Side-chain swaps in a nanobody against the Der KH-like domain

The target is the KH-like domain of the GTPase Der from Bacillus licheniformis: MRVQTNILNDIIMDAVAMNPTPTHNGNRLKIYYATQVAVKPPTFVVFVNDPELMHFSYERFLENRIRDAFGFEGTPIRIFARARK

The starting nanobody, numbered sequentially rather than by an antibody scheme: EVQLVESGGGLVQPGGSLTLSCAASGFTLSNYQVAWYRQAPGKKRELVAGINTKGIGFYMDSVKGRFTISRDNAKNSVYLQMNSLRAEDTAVYYCATKLRESSSGETTSGPILWGQGTLVTVSS

Predicted complex (target, then binder):
Amino acid sequence: MRVQTNILNDIIMDAVAMNPTPTHNGNRLKIYYATQVAVKPPTFVVFVNDPELMHFSYERFLENRIRDAFGFEGTPIRIFARARK
Amino acid sequence: EVQLVESGGGLVQPGGSLTLSCAASGFTLSNYQVAWYRQAPGKKRELVAGINTKGIGFYMDSVKGRFTISRDNAKNSVYLQMNSLRAEDTAVYYCATKLRESSSGETTSGPILWGQGTLVTVSS
């Protein structure tokens, strides 16, 4: 299943607004946008300022928000952070 | 064998405090990110707080300002200080870490190692 990019980004930004992202030394993980890069399994990239600021549990939190929003329950999905150039 | 063991759960009155501990054995916890989760009866397991390898924590909105996550690498342990407890905090609390798979080599997506859980009950 391929999802609409604008809906994906609304879900991600709502999740971040409600639950602040991790920080390190005054630098907060910023998520600029997300996109789907594969469908078997559904795979999502979140483009961020610094992937080393991401925490596995926050990544899983975002994954679960995507799963719940698009009805991927019981479906393996992948999410990972990548730096924006 | 690698494992995480939670302790410190119990019965506490609303407004009370409790400190949970998460001790690792069989591996060095200082190399890994750690998170606390909780699961109330009839609900899905939810993220509570996480801590990176440099000791910096983050918190979900429901517990921010009341809970503090910390680590003590000399004791191979992570802690969750829970203050101003409410009935809605009643749950089994789990610590978790993400291990690396040895078969992967370069890019490692390991399984999540879960502890057995410790019960926290907030009741009058």

All structures and outcomes here come from computational predictions of the interface, not from measurements.

What does K98D, in the binder's CDR3, do? Predicted binding is greatly reduced. Lys98 lies against the target's Phe56, whereas the aspartate variant has no reliable bound position. Losing the long lysine chain beside that ring may be costly in this setting. The starting design remains the running best.

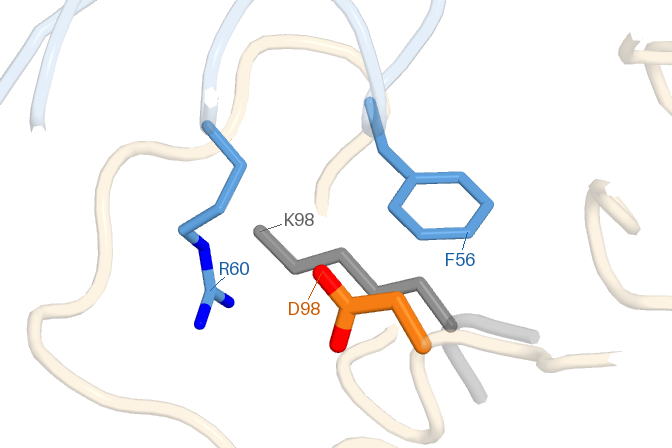
K98D near target Phe56 and Arg60, with the old side chain gray, the new one orange and target residues blue. Only one of the repeated predictions is pictured each time, with dashes for its possible hydrogen bonds; the description keeps to bonds found in a majority of the models.

How does F58I, in CDR2, fare? Predicted affinity is higher, and the swap joins the running best. Phe58 touches the target's Pro22, His55 and Tyr58; Ile58 keeps the first two and trades Tyr58 for Leu53 as the binder shifts. Binder Asn52, Lys54 and Ile56 now reach target Glu52, while contacts with target Met54 and Asn19 are lost. The smaller hydrophobic side chain may let CDR2 settle more snugly.

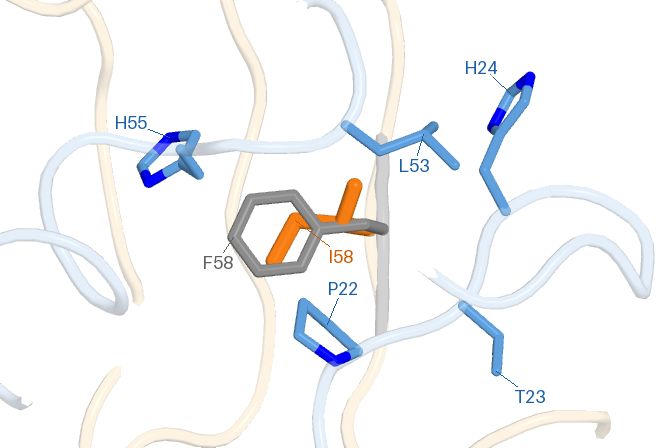
F58I with target Pro22, Thr23, His24, Leu53 and His55, the old binder overlaid on the new pose.

What follows from I56E, also in CDR2? The variant is predicted to bind far more weakly and is dropped. Ile56 rests against the target's His24 and Glu52, but with glutamate no convincing complex forms. A negative charge beside Glu52 probably turns useful packing into repulsion.

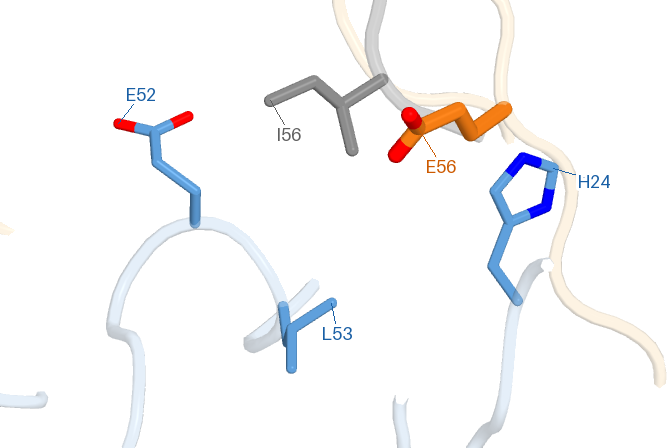
I56E beside target His24, Glu52 and Leu53.

Does T108R, in CDR3, change anything? Predicted affinity is much lower, so threonine stays. Thr108 hydrogen-bonds to the backbone of target Ile77, while arginine finds no lasting partner. Its polar end may reach too far to replace a short hydroxyl-bearing side chain.

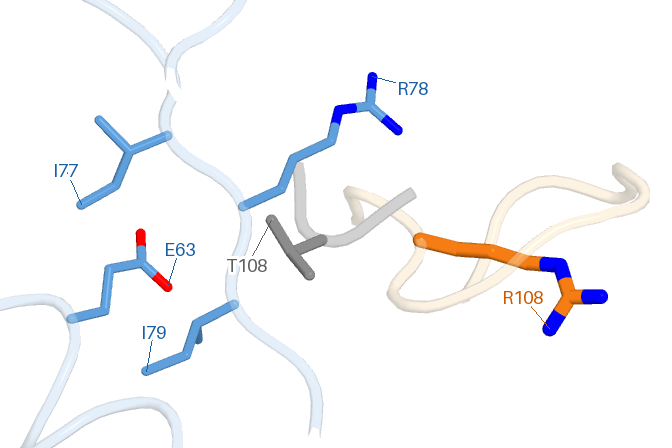
T108R with target Glu63, Ile77, Arg78 and Ile79.

What happens with T97M, at the base of CDR3? Predicted binding is sharply reduced, and the swap is discarded. Threonine and methionine both merely graze the target's Phe56, so the contacts do not explain the loss.

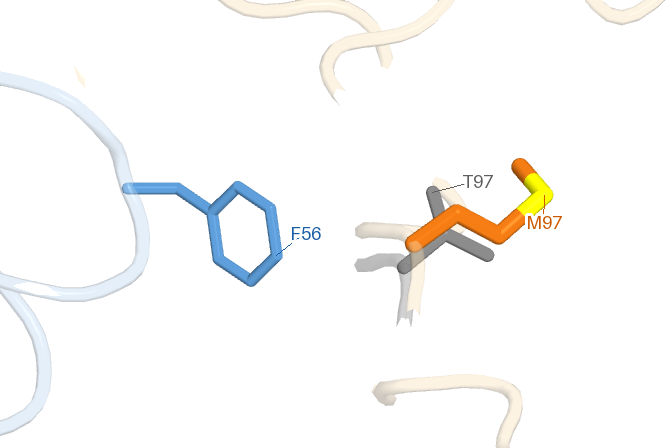
T97M near target Phe56.

How does the binder respond to A35K, in CDR1? It is predicted to bind much more weakly, and alanine is retained. The methyl group of Ala35 sits against target Phe56, and the lysine variant cannot be placed with confidence. There is probably little room here for a long, charged side chain.

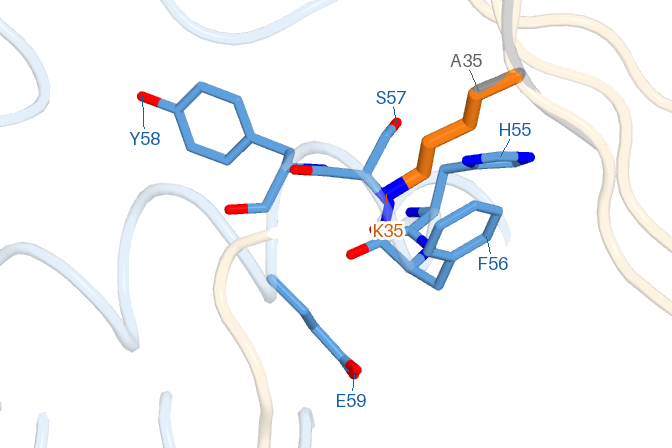
A35K overlaid on the earlier pose, with target His55, Phe56, Ser57, Tyr58 and Glu59.

What comes of pairing Y59T in CDR2 with K98D in CDR3? Predicted binding is improved, and both swaps join F58I in the running best. Thr59 keeps tyrosine's backbone-to-backbone hydrogen bond with target Thr23, and Asp98 touches target Phe56 as lysine does. Binder Ile58 now also meets Thr23, and the backbone of binder Gly110 bonds to target Arg60. Neither swap can take the credit alone. Given the first round, the effect of Asp98 seems to depend on the rest of the binder.

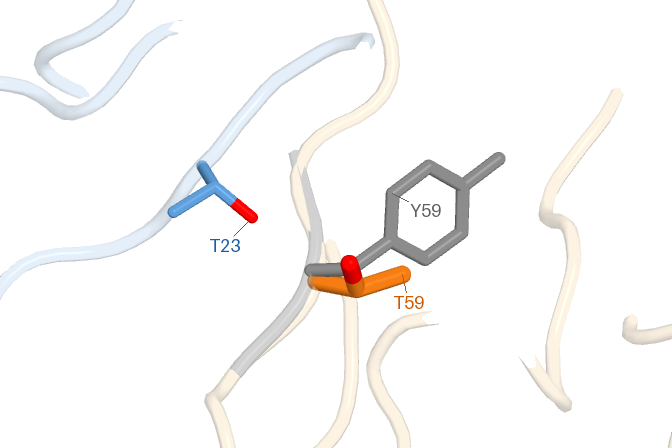
Y59T beside target Thr23.

What is the effect of E106Y, in CDR3? Predicted binding is essentially unchanged, and the running best stands. Glu106 has no consistent target partner, while tyrosine lies against target Arg78 and hydrogen-bonds to it. Such a contact may only repay the cost of displacing water and restraining the loop.

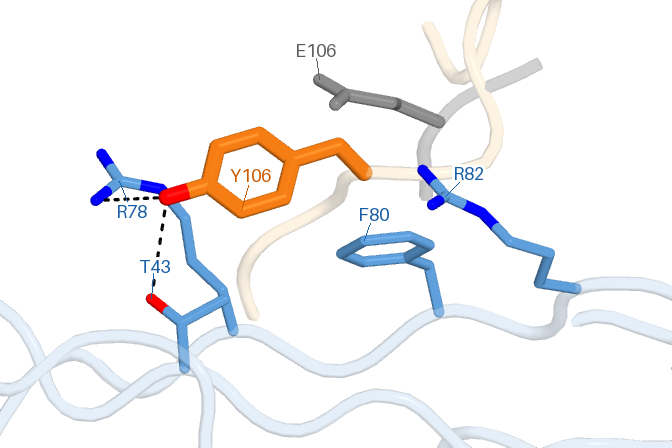
E106Y with target Thr43, Arg78, Phe80 and Arg82.

How do T59W in CDR2 and R100N in CDR3 fare together? Predicted affinity is lower, and neither is kept. Trp59 preserves backbone bonding to target Thr23 and adds contact with His24, while Asn100 gives up arginine's faint touch on target Glu59. Binder Asn52 also loses its hydrogen bond to the backbone of target Glu52. That loss may outweigh the added packing, though either swap could be responsible.

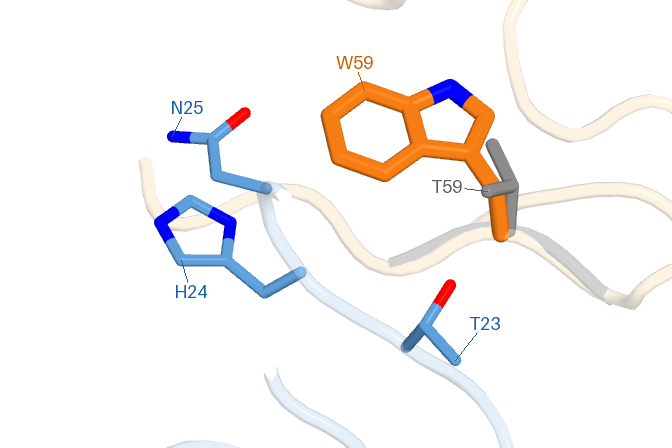
T59W with target Thr23, His24 and Asn25.

What does Q33E do in CDR1? The variant is predicted to bind more tightly and becomes the running best. Like glutamine, the similarly shaped glutamate lies along target His55 and Phe56 and hydrogen-bonds to the Phe56 backbone. Binder Asn52 gains contact with His55, although binder Val34 and Ile51 lose their backbone bonds to it and binder Ile56 leaves target Glu52. A negative charge may suit the nearby histidine, but the contacts alone do not explain the gain.

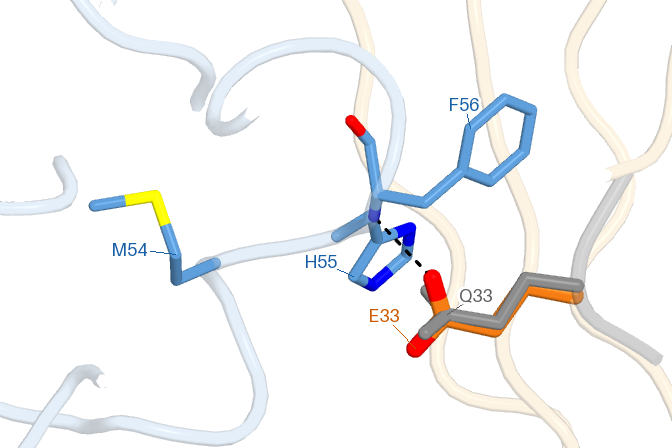
Q33E beside target Met54, His55 and Phe56.

What if K54D in CDR2 comes with G110D in CDR3? Predicted binding is greatly reduced, with no dependable complex, and both are rejected. Lys54 forms a salt bridge with target Glu52, and the Gly110 backbone bonds to target Arg60. Asp54 would face a like charge, and Asp110 may restrict a bend that glycine allows; this round cannot separate the two.

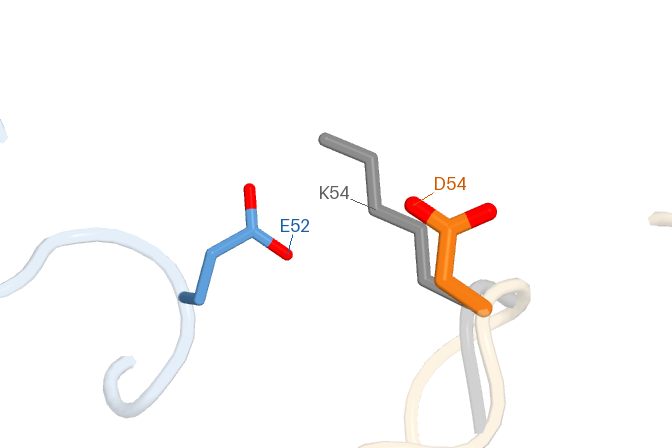
K54D overlaid on the earlier pose, near target Glu52.

Where does E33V, in CDR1, lead? Predicted affinity is far lower, so glutamate remains. Glu33 provides packing against target His55 and Phe56 plus a hydrogen bond, whereas the valine variant has no well-defined placement. Short, branched valine probably lacks the reach and polar tip that glutamine and glutamate share.

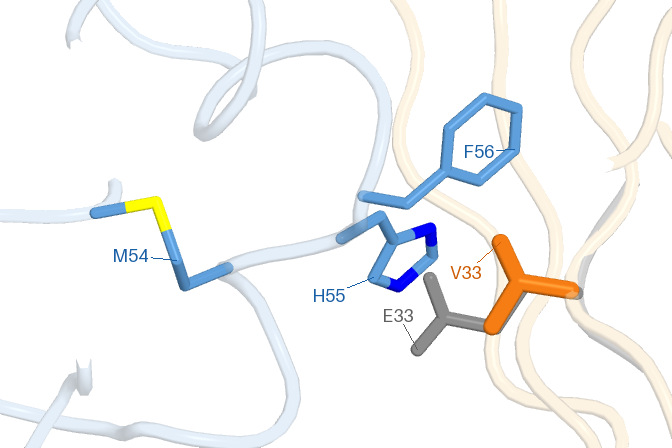
E33V overlaid on the earlier pose, with target Met54, His55 and Phe56.

How does T97D, in CDR3, compare with the running best? It is predicted to bind far more weakly and is set aside. Thr97 only brushes target Phe56, yet aspartate leaves the whole docking uncertain. Since methionine also does badly here, threonine may matter for supporting the loop from within the nanobody.

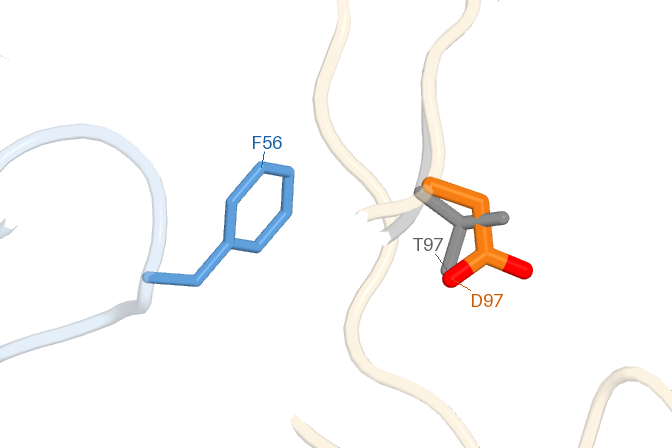
T97D overlaid on the earlier pose, near target Phe56.

What results from T107S, further along CDR3? Predicted affinity stays about level, and the swap is not adopted. Thr107 skims the target's Glu59, Glu63, Ile77, Arg78 and Ile79, while serine makes no persistent contact. Those glancing touches, and threonine's extra methyl group, appear to contribute little.

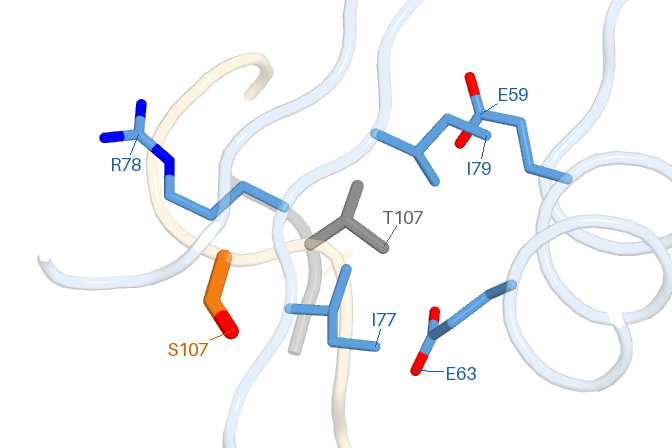
T107S with target Glu59, Glu63, Ile77, Arg78 and Ile79.

What do G57H and T59Y do together in CDR2? Predicted binding is much reduced, and neither goes forward. Gly57 and Thr59 bond through their backbones to target His24 and Thr23, respectively, but the variant finds no credible binding position. Two bulky rings may obstruct this close approach. Earlier designs dock with Tyr59, which casts suspicion on His57 without isolating it.

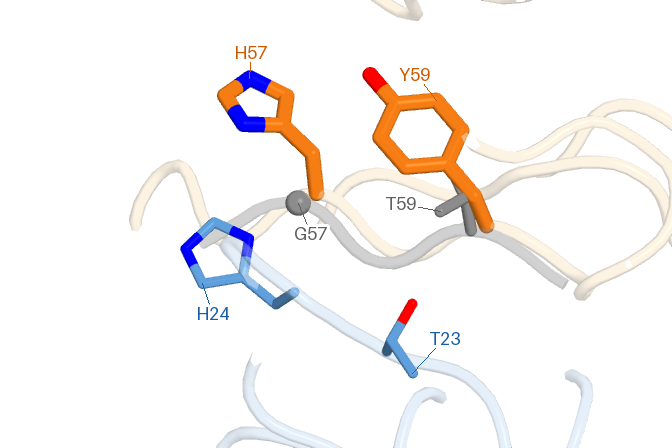
G57H and T59Y beside target Thr23 and His24.

How does I56Y in CDR2 combine with T108L in CDR3? The pair gives much lower predicted affinity and is dropped. Tyr56 keeps isoleucine's contact with target His24 and adds Glu52, while Leu108 touches target Pro76 as threonine now does. Binder Glu106 gains a salt bridge with target Arg82, but binder Ser109 loses its hydrogen bond to target Arg67. CDR3 may be seated less well, though the cause cannot be assigned to one swap.

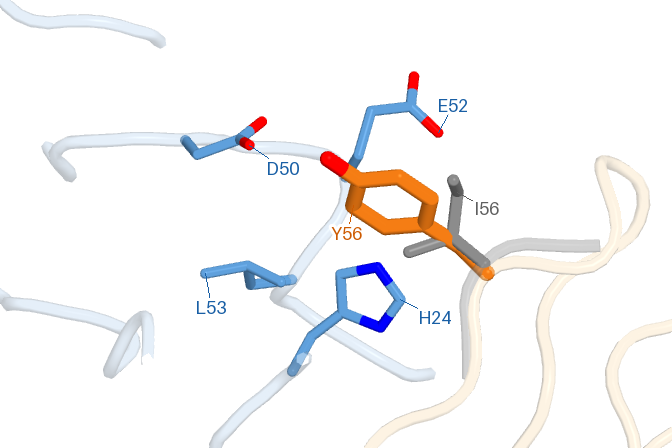
I56Y with target His24, Asp50, Glu52 and Leu53.

What about D98L, in CDR3? Predicted binding is strongly reduced, so aspartate stays. Both side chains touch target Phe56. With leucine, binder Val34 and Ile51 regain their bonds to target His55 and binder Ile56 returns to target Glu52, but binder Asn52 and Ser109 lose target His55 and Arg67, respectively. The penalty may lie in this wider rearrangement, even though leucine ordinarily suits an aromatic neighbor.

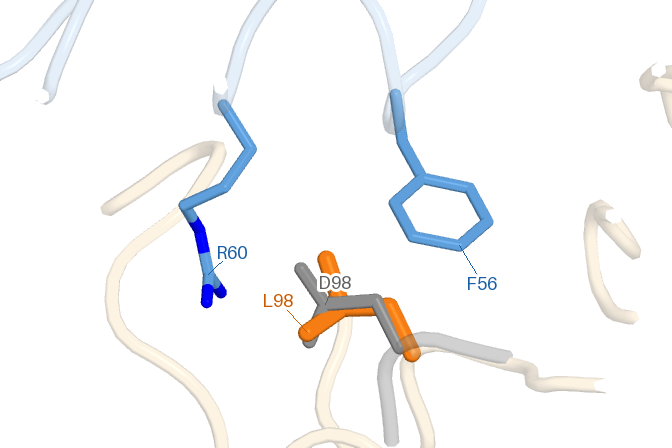
D98L near target Phe56 and Arg60.

What does N52V do in CDR2? The variant is predicted to bind much more weakly and is not kept. Binder Asn52 hydrogen-bonds to both the backbone and side chain of target Glu52 and touches target His55. Valine yields no trustworthy complex, probably because its side chain can make neither bond.

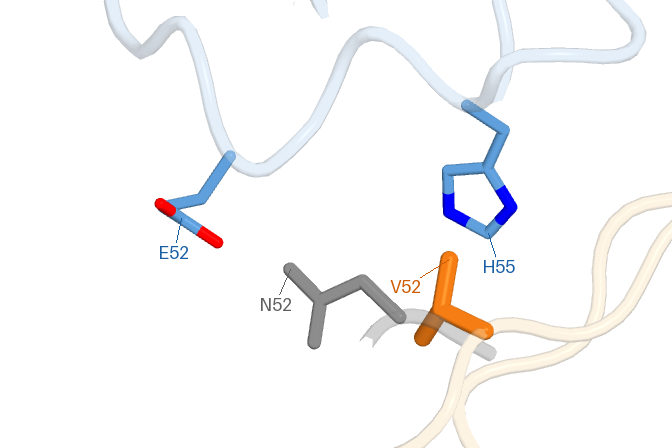
N52V overlaid on the earlier pose, with target Glu52 and His55.

The best design overall carries Q33E, F58I, Y59T and K98D. Its interface is modelled with confidence, and its predicted affinity is far higher than the starting design's: EVQLVESGGGLVQPGGSLTLSCAASGFTLSNYEVAWYRQAPGKKRELVAGINTKGIGITMDSVKGRFTISRDNAKNSVYLQMNSLRAEDTAVYYCATDLRESSSGETTSGPILWGQGTLVTVSS

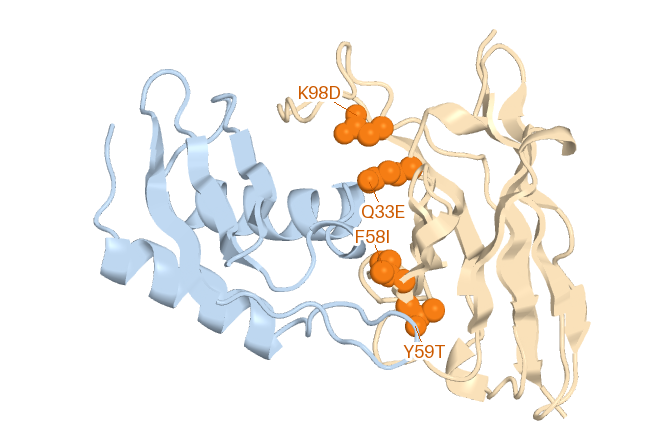
The final complex, with the target pale blue, the binder pale orange and side chains that differ from the start as orange spheres.

The predictions favor a binder that closely surrounds the target's His55 and Phe56, using glutamate at binder position 33, a small alanine at 35 and a compact hydrophobic isoleucine at 58. In CDR2 they favor hydrogen-bonding Asn52 and positive Lys54 facing target Glu52, nonpolar Ile56 against target His24, and small Gly57 and Thr59 where the backbone meets target His24 and Thr23. In CDR3 they favor threonine at 97 and 108, with Ser109 and Gly110 bonding to target Arg67 and Arg60. Binder Asp98 is favored only in the company of Ile58 and Thr59, while the swaps tried at 106 and 107 make little difference.

The same predictions argue against acidic side chains facing target Glu52, long charged ones at binder positions 35 and 108, and hydrophobic replacements at 33, 52, 97 and 98. Bulky rings at 57 and 59 also look unfavorable, though that evidence comes from paired swaps. Added contacts alone do not ensure higher predicted affinity, especially when existing hydrogen bonds are lost in exchange.